# Recognition of a bacterial endonuclease by an antibody Fv

The target is a bacterial endonuclease, or possibly one domain of it: MYFVYVIKSIKYLSRYIGSTDNVDKRVNEHNNGKCRYTKGRMPWTLIYKEEFNNRSEAMKRDKFLKSGQGRKYLDDKLK

The starting antibody has these heavy and light variable domains: VH: EVQLVQSGAEVKKPGASVKVSCKASGYTFTPGLMHWVRQAPGQGLEWMGRISLQSGGANYAQKFQGRVTMTRDTSISTAYMELSRLRSDDTAVYYCARETFAYWGQGTLVTVSS VL: QSVLTQPPSVSEAPRQRVTISCSGSSSNIGEDSVHWYQQLPGKAPKLLIYYNNQRPAGVSDRFSGSKSGTSASLAISGLQSEDEADYYCAAYYKSLDAWVFGGGTKLTVL

The two are predicted to dock like this:
């Protein structure tokens, strides 16, 4: 299985969209400062996820959620 | 919110097949996975498999490989699980579930009488 | 013969604390997350804890989860009679591409 996830910075309220085969491990990596793009805004909390059969399906959705239409979808879904 | 409404209880003879439906209501049927889980009377939960609602690609637990078929019809927001060559130990409540089992249908009792 | 082993039953007095264990292996709990489900008599299971220790909205903070190595634990504090239910752990077994549920634990509030 593969996942698309959205994390939110508790302190800065910014969002980050990623994809992974292990959500818990990946969120821990973000919160242990292992990712350049996210370490400056720790800590992070998981606020949204979607599950897929494979990486290809997840990456297609990841690309959509990072688009303008995808950001609107997340804004509506997540408030 | 996601609501999952399943078809009604069924009584079957050994050797028959059963097809259980699971209709999703709410704003999103796709993308994602539908899981099927069964529970024999007085027993625990048993994962049967999953289907991608977008692609229709399914993955089955090894125990059910060759006897189970999972399908979906996106035009009516409905997933299906069909179990063939039924035997008495297939008597169980069958559940559909979504989002890593965060949402569950009400269950469908299938009784296989010998 | 569940891949994830839970005690068949646990019991404790009202207002006390109980823990329910879930023992797996390096191939499931050791490499992936544990989720917990409550099943009241005659009802479908309900998500209680996801990703080891997170509570969905509407779940009391009397419920907590933890994971260490190849084992996980569900803790219920301030036990109430409405906590009497069956409790299941679940984990993804990546090498089999399969979900596995624990055998279930019946909680009795004495």
């Amino acid at each position: 299985m593969y996942f698309v996830y959205v994390i939110k910075s508790i302190k800065y309220l910014s969002r980050y969209i990623g994809s992974t085969d292990n959500v818990d491990k990946r969120v821990n990596e973000h919160n242990n400062g292992k990712c350049r793009y996210t370490k400056g805004r720790m800590p992070w909390t998981l606020i949204y996820k979607e599950e897929f059969n494979n990486r290809s399906e997840a990456m297609k959705r990841d690309k959509f959620l990072k688009s303008g239409q995808g950001r609107k979808y997340l804004d509506d879904k997540l408030k | 919110e996601v609501q999952l409404v399943q078809s009604g209880a069924e009584v079957k003879k050994p050797g028959a097949s059963v097809k259980v439906s699971c209709k999703a209501s709410g704003y999103t049927f796709t993308p994602g996975l539908m899981h099927w889980v069964r529970q024999a009377p007085g027993q625990g939960l048993e994962w049967m498999g999953r289907i991608s609602l977008q692609s229709g690609g399914a993955n089955y637990a090894q125990k059910f490989q060759g006897r189970v078929t999972m399908t979906r019809d996106t035009s009516i927001s409905t997933a299906y699980m069909e179990l063939s060559r039924l035997r008495s130990d297939d008597t169980a409540v069958y559940y559909c579930a979504r989002e890593t089992f965060a949402y569950w249908g009400q269950g469908t009792l299938v009784t296989v009488s010998s | 013969q569940s891949v994830l082993t839970q005690p068949p039953s646990v019991s404790e007095a009202p207002r006390q604390r109980v823990t329910i264990s879930c023992s797996g292996s390096s191939s499931n709990i050791g490499e992936d997350s544990v989720h917990w489900y409550q099943q009241l008599p005659g009802k479908a299971p309900k998500l209680l804890i996801y990703y080891n220790n997170q509570r969905p909205a509407g779940v009391s903070d009397r419920f907590s989860g933890s994971k260490s190595g190849t084992s996980a634990s569900l803790a219920i504090s301030g036990l109430q009679s409405e906590d009497e239910a069956d409790y299941y752990c679940a984990a993804y077994y990546k090498s089999l591409d399969a979900w596995v549920f624990g055998g279930g634990t019946k909680l009795t509030v004495l």

The site centers on a target strand running from T45 to F52. Around it lie the N-terminal M1 and F3, an acidic patch at D21 and D24, the loop residue N53, and helices bearing E57, R61, Y73 and K77. Residues are numbered sequentially along each chain.

All structures and outcomes here come from computer prediction, and real binding may differ. Each round is compared with the template, the best design up to that point.

## The strand and its flanks

Round 1 combines heavy L33→Y, heavy N59→W and light S33→Y. The leucine rests against target E51, F52 and N53, while the asparagine and serine graze target N53 and D24, respectively. The variant comes out far behind in the prediction, with no reliable placement on the target. Three added aromatic side chains may be too bulky, though none can be blamed alone.

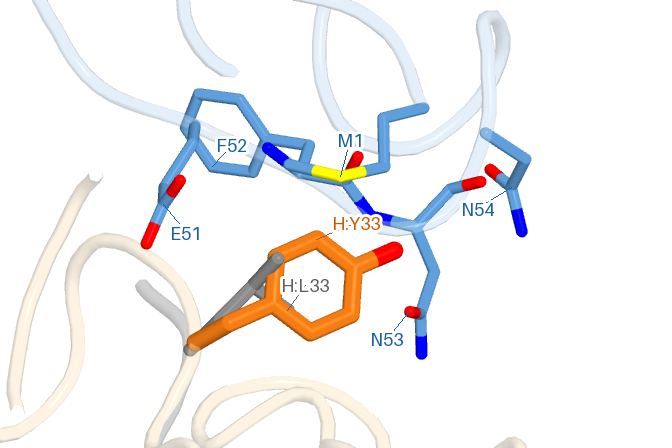
Heavy L33→Y overlaid on the template pose near target E51, F52 and N53, with the old side chain gray, the new one orange and the target blue. Only one of the repeated predictions is pictured each time, with dashes for its possible hydrogen bonds; the text counts only contacts that most of the models share.

Round 2 makes heavy S52→N and G57→D. The serine hydrogen-bonds to target E57, and the glycine backbone to target N53. The predicted effect is strongly negative, and no dependable pose emerges. Both replacements need more room, and the aspartate may bring negative charge too near target E57.

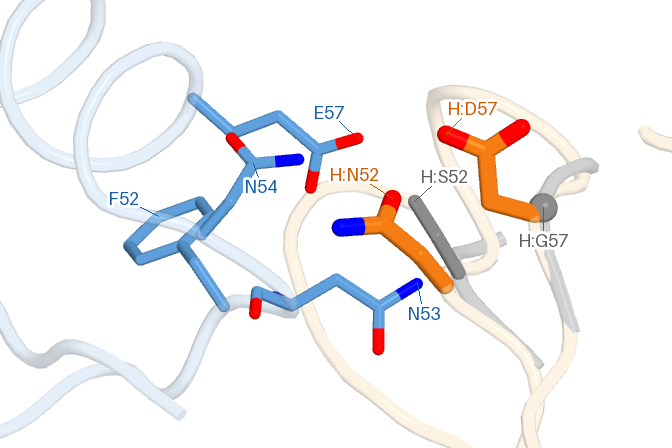
Heavy S52→N and G57→D overlaid on the template pose near target N53 and E57.

In round 3, light D97→S replaces a residue that only brushes target M1. Predicted binding is about the same, so the starting design remains the template. The serine makes no lasting contact and the antibody sits differently, which makes the tie hard to interpret.

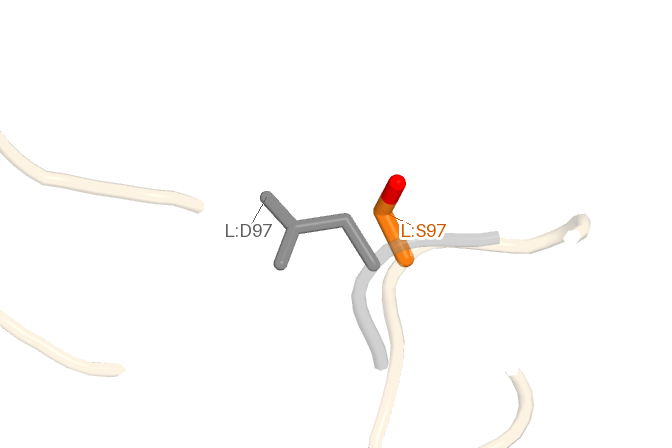
Light D97→S, with the template overlaid on the variant pose and no target residue close enough to draw.

Round 4 brings heavy Q54→L, S55→N and T100→Q. The old glutamine skims target K60, the serine hydrogen-bonds to target E57, and the threonine bonds to target E51 through both side chain and backbone. This variant scores above the template and replaces it.

Heavy Q100 keeps the backbone bond, lies along target K49 and E51, and hydrogen-bonds to the K49 backbone. Heavy L54 leans on target E57, which heavy N55 now only grazes. Elsewhere, light D32 gains a salt bridge to target K49, and light Y51 and Y92 reach target Y48 and F3, respectively, while heavy P31 leaves target F52. Broader coverage of the strand plausibly helps, but the substitutions share the credit.

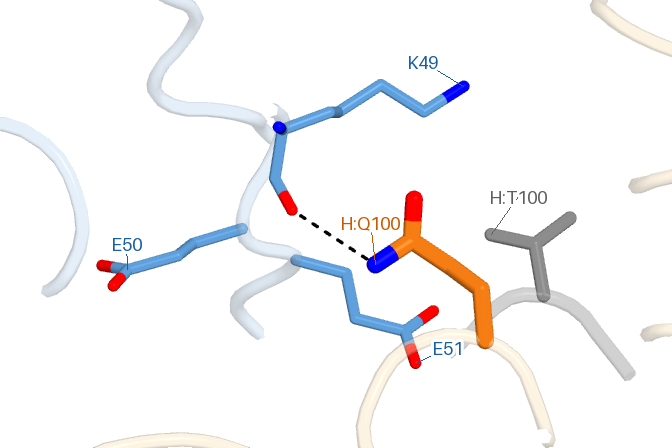
Heavy T100→Q beside target K49, E50 and E51.

## The N-terminus and the N53 loop

Round 5 tests heavy R50→Y, heavy L54→V and light Y92→D. The arginine lies against target M1 and hydrogen-bonds to target N53, and the leucine meets target E57. The tyrosine covers target M1 and F3 and bonds to the M1 backbone. Predicted binding is weaker. The antibody relocates, with light D92 bonding to target Y12 and the new heavy residues skimming target I10 and K11. Removing large side chains around M1 may release the original pose.

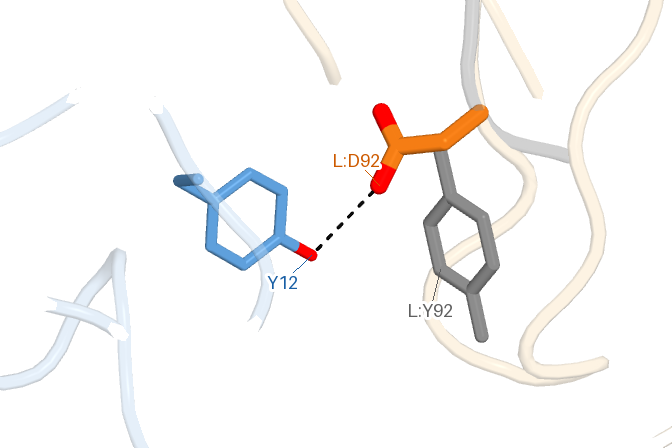
Light Y92→D beside target Y12, with the template overlaid on the variant pose.

Round 6 pairs heavy R50→G with N55→R, changing the arginine that spans target M1 and N53 and the asparagine near target E57. The result scores far below the template and has no credible pose. An arginine near E57 looks complementary, but it may not fit, or may fail to make up for the side chain lost at position 50.

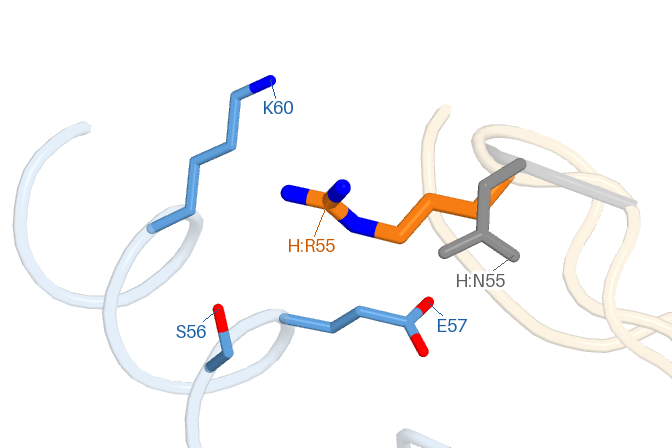
Heavy N55→R overlaid on the template pose near target S56, E57 and K60.

Round 7 introduces heavy N59→I, at the fringe of target N53, and light Y93→V, which has no persistent target contact. The predicted effect is positive, and both substitutions enter the template. The isoleucine still just grazes N53 and the valine stays clear, although heavy P31 regains target F52. These contacts explain little, and the benefit may be indirect.

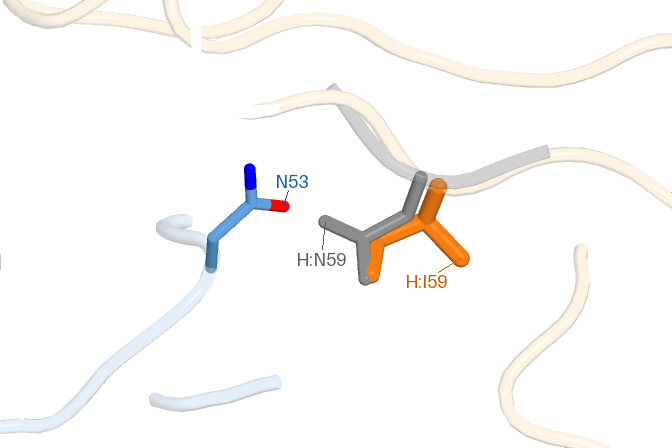
Heavy N59→I beside target N53.

## Around the rim

Round 8 makes light Q54→K, where the glutamine lightly touches target T45 and L46. The variant falls far behind in the prediction. The pose changes and the lysine finds no stable partner. The added positive charge may be unwelcome, but such faint contacts do not account for so large an effect.

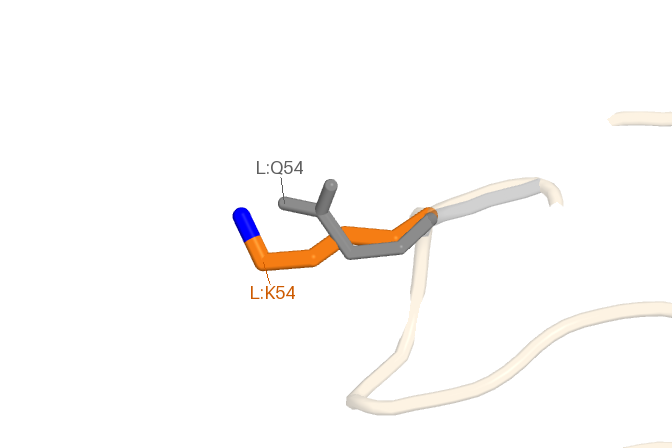
Light Q54→K, with the template overlaid on the variant pose and no target residue close enough to draw.

Round 9 combines heavy G32→W, at a glycine bordering target E51 and F52, with heavy S52→H, at the serine bonded to target E57. Predicted binding is much weaker. The tryptophan reaches target Y73, the histidine touches E57 without the hydrogen bond, and heavy P31 loses target F52 and R61. The new rings appear to disrupt more than they add.

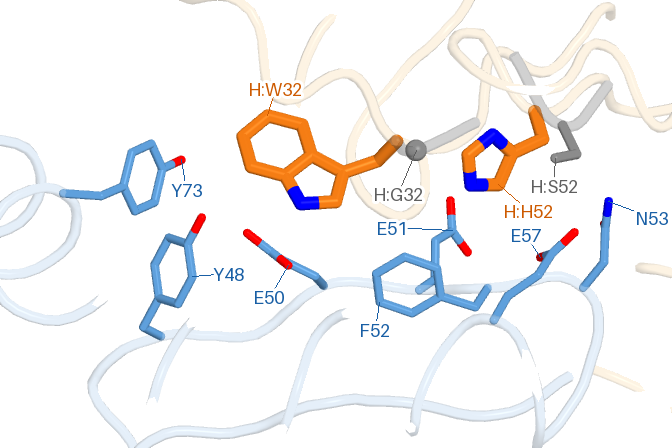
Heavy G32→W and S52→H among target E51, F52, E57 and Y73.

Round 10 changes only light K94→L, at the lysine that forms a salt bridge with target D21. The predicted effect is strongly negative, leaving the antibody without a convincing placement. Leucine cannot pair with a carboxylate, so the lost salt bridge is the likely cause.

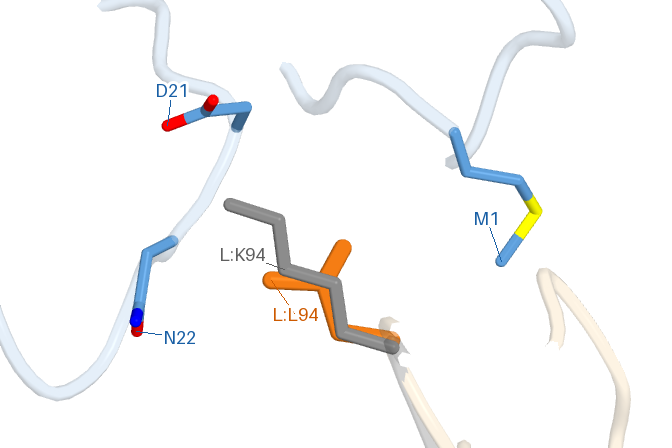
Light K94→L overlaid on the template pose near target M1, D21 and N22.

## Heavy CDR2 and the E57 helix

Round 11 makes heavy N55→G, at an asparagine that hydrogen-bonds to target E57 in the current template. The variant comes out ahead in the prediction and becomes the template. Glycine bonds to E57 through its backbone. Its flexibility and lack of a side chain probably let the loop settle against the carboxylate.

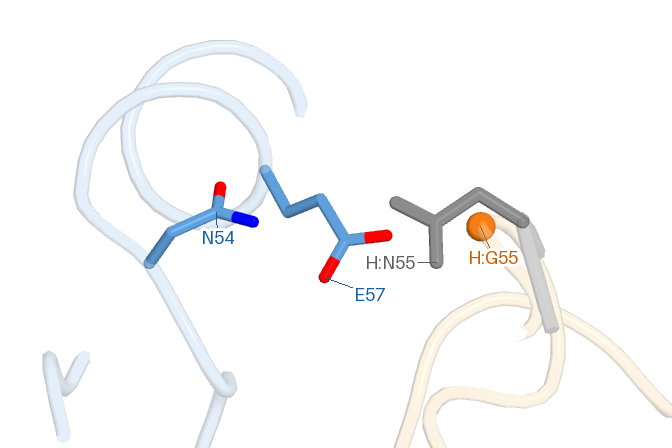
Heavy N55→G beside target N54 and E57.

Round 12 replaces that glycine, heavy G55→K, and adds heavy R50→M at the contact with target M1 and N53. It scores far below the template, with no trustworthy pose. Methionine cannot reproduce the arginine's hydrogen bonding, and lysine may hinder the backbone's approach to E57. As in round 6, the two positions cannot be judged separately.

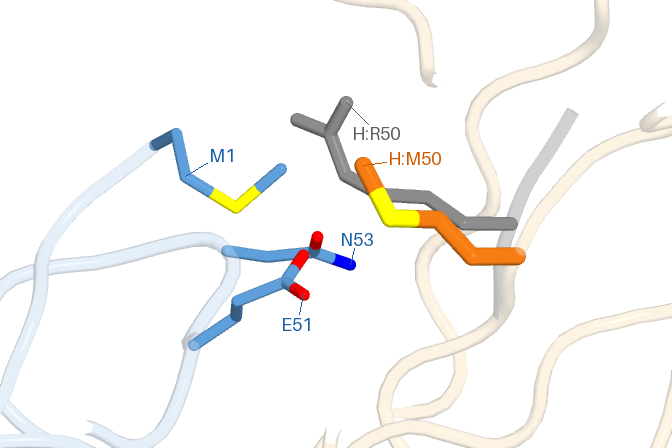
Heavy R50→M near target M1, E51 and N53.

Round 13 joins heavy S52→N, at the hydrogen bond to target E57, with heavy I59→Q, at the edge of target N53. Predicted binding is far weaker and the placement is uncertain. Every larger residue tried at position 52 accompanies a steep decline, suggesting a space suited to serine, although each comes with another substitution.

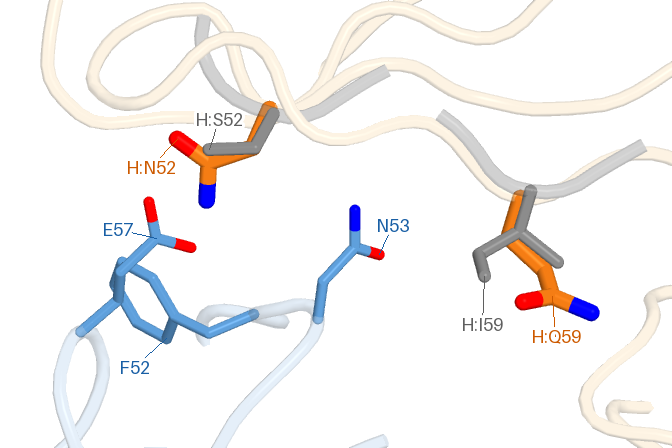
Heavy S52→N and I59→Q overlaid on the template pose near target F52, N53 and E57.

## Aromatic contacts along the strand

Round 14 makes light I29→T and Y51→F. The isoleucine has no regular target contact, while the tyrosine lies across target L46, Y48 and K49 and hydrogen-bonds to the K49 backbone. The predicted effect is positive, and both changes are carried forward. Phenylalanine gives up the bond but extends its packing to target I47, and light W99 gains packing against target E51. A less polar ring may seat better here, though the threonine, still out of contact, could contribute indirectly.

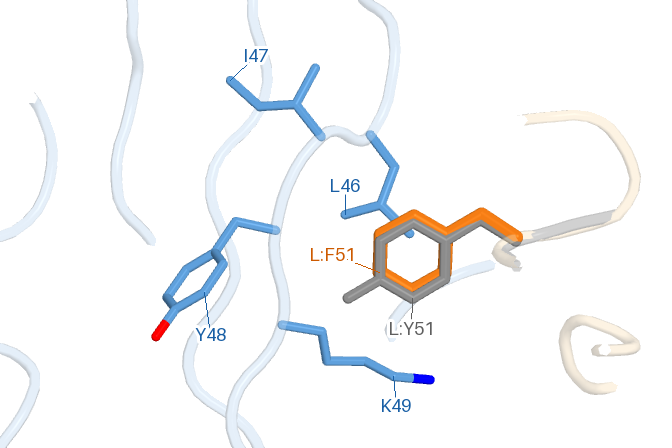
Light Y51→F against target L46, I47, Y48 and K49.

Round 15 pairs heavy I51→K, which skims target N53, with light W99→F, whose indole lies against target E51 and hydrogen-bonds to it. The variant comes out far behind in the prediction. The lysine has no steady partner, and phenylalanine, lacking a donor, contacts target M1 instead. The pose shifts, making some new contacts but breaking links from heavy G55, E99 and Q100 to target E57, K77 and K49, respectively. The indole may help hold the interface in register.

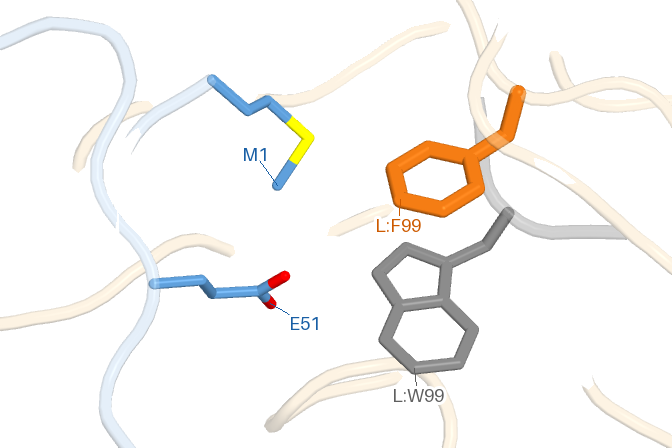
Light W99→F near target M1 and E51.

## The CDR1 loops and their neighbors

Round 16 tests heavy Y27→R, which brushes target Y73 and K77, and heavy L33→T, which rests on target E51 and F52. Predicted binding is much weaker. The arginine forms a salt bridge with target D76, the threonine bonds to the E51 backbone, and light K67 pairs with target D24. However, heavy residues 31 and 33 both lose their packing against F52, and the new polar contacts seem a poor substitute.

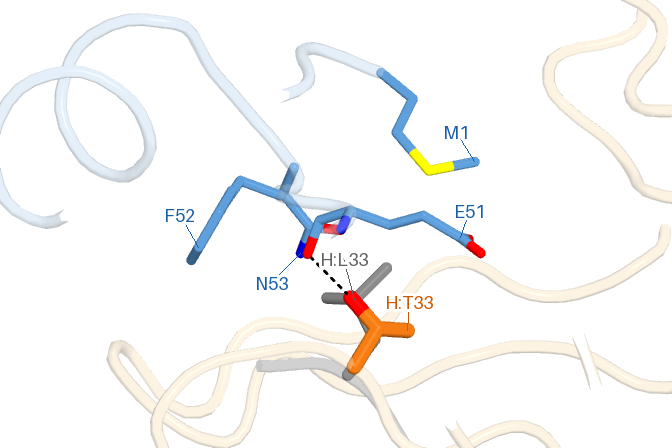
Heavy L33→T near target E51, F52 and N53.

Round 17 makes light E31→N, at the margin of target N22 and D24, and light Y92→L, at the ring covering target M1 and F3. It scores far below the template. The asparagine still grazes D24, and leucine keeps the packing but loses the bond to the M1 backbone. Light K94 also trades its salt bridge with target D21 for contact with target N22. Either polar loss could matter.

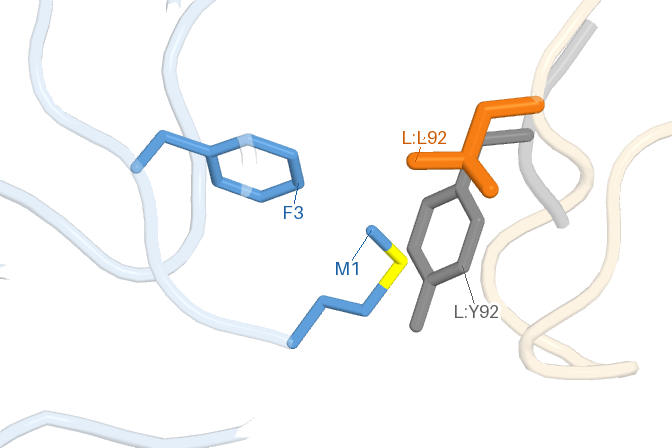
Light Y92→L beside target M1 and F3.

Round 18 combines heavy Y27→V, heavy G57→Y and light K94→H. The tyrosine skims target Y73 and K77, the glycine backbone bonds to target N53, and the lysine pairs with target D21. The predicted effect is strongly negative, and no reliable pose is found. Histidine, shorter and mostly neutral, probably cannot sustain the salt bridge, while tyrosine may crowd N53.

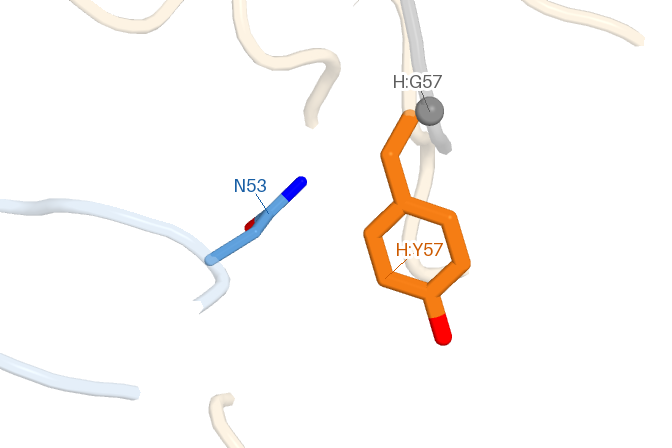
Heavy G57→Y overlaid on the template pose near target N53.

## What the site asks of a binder

The best design is the template from round 14, with a confidently modelled interface and predicted binding far stronger than at the start. It carries heavy Q54→L, S55→G, N59→I and T100→Q, with light I29→T, Y51→F and Y93→V.

Its sequences are: VH: EVQLVQSGAEVKKPGASVKVSCKASGYTFTPGLMHWVRQAPGQGLEWMGRISLLGGGAIYAQKFQGRVTMTRDTSISTAYMELSRLRSDDTAVYYCAREQFAYWGQGTLVTVSS VL: QSVLTQPPSVSEAPRQRVTISCSGSSSNTGEDSVHWYQQLPGKAPKLLIYFNNQRPAGVSDRFSGSKSGTSASLAISGLQSEDEADYYCAAYVKSLDAWVFGGGTKLTVL

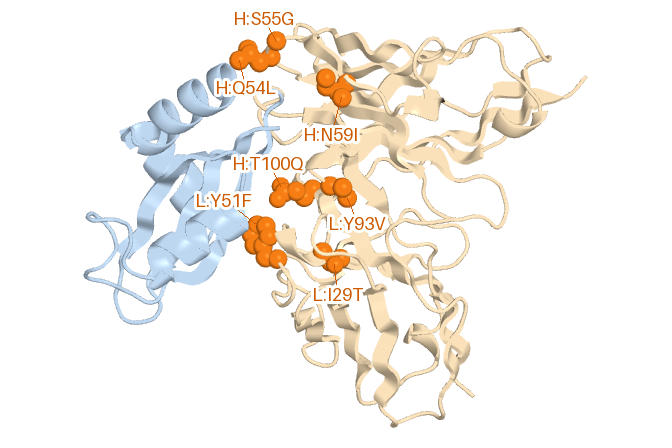
The final complex, with the target pale blue, the antibody pale orange and the side chains that differ from the start as orange spheres.

Along the central strand, the predictions favor nonpolar cover: light F51 over target L46 to K49, and heavy P31 and L33 against target F52. Target E51 takes hydrogen bonds from heavy H35, the heavy Q100 backbone and light W99, while the Q100 side chain reaches the target K49 backbone.

Near target N53 and E57, they favor small residues, namely heavy S52, G55 and G57. Around target M1, they favor large side chains that both pack and hydrogen-bond, as heavy R50 and light Y92 do. Salt bridges join light K94 to target D21, light D32 to target K49, and heavy E99 to target K77.

The clearest single-substitution evidence supports glycine at heavy 55, lysine at light 94, and glutamine over lysine at light 54, which bonds to the target L46 backbone in the final model. The other preferences rest on combined changes or modelled contacts. Overall, the predictions favor designs that avoid bulk at the small heavy CDR2 positions, keep the partners of target E51 and D21, and do not trade packing on target F52 for peripheral charge pairs.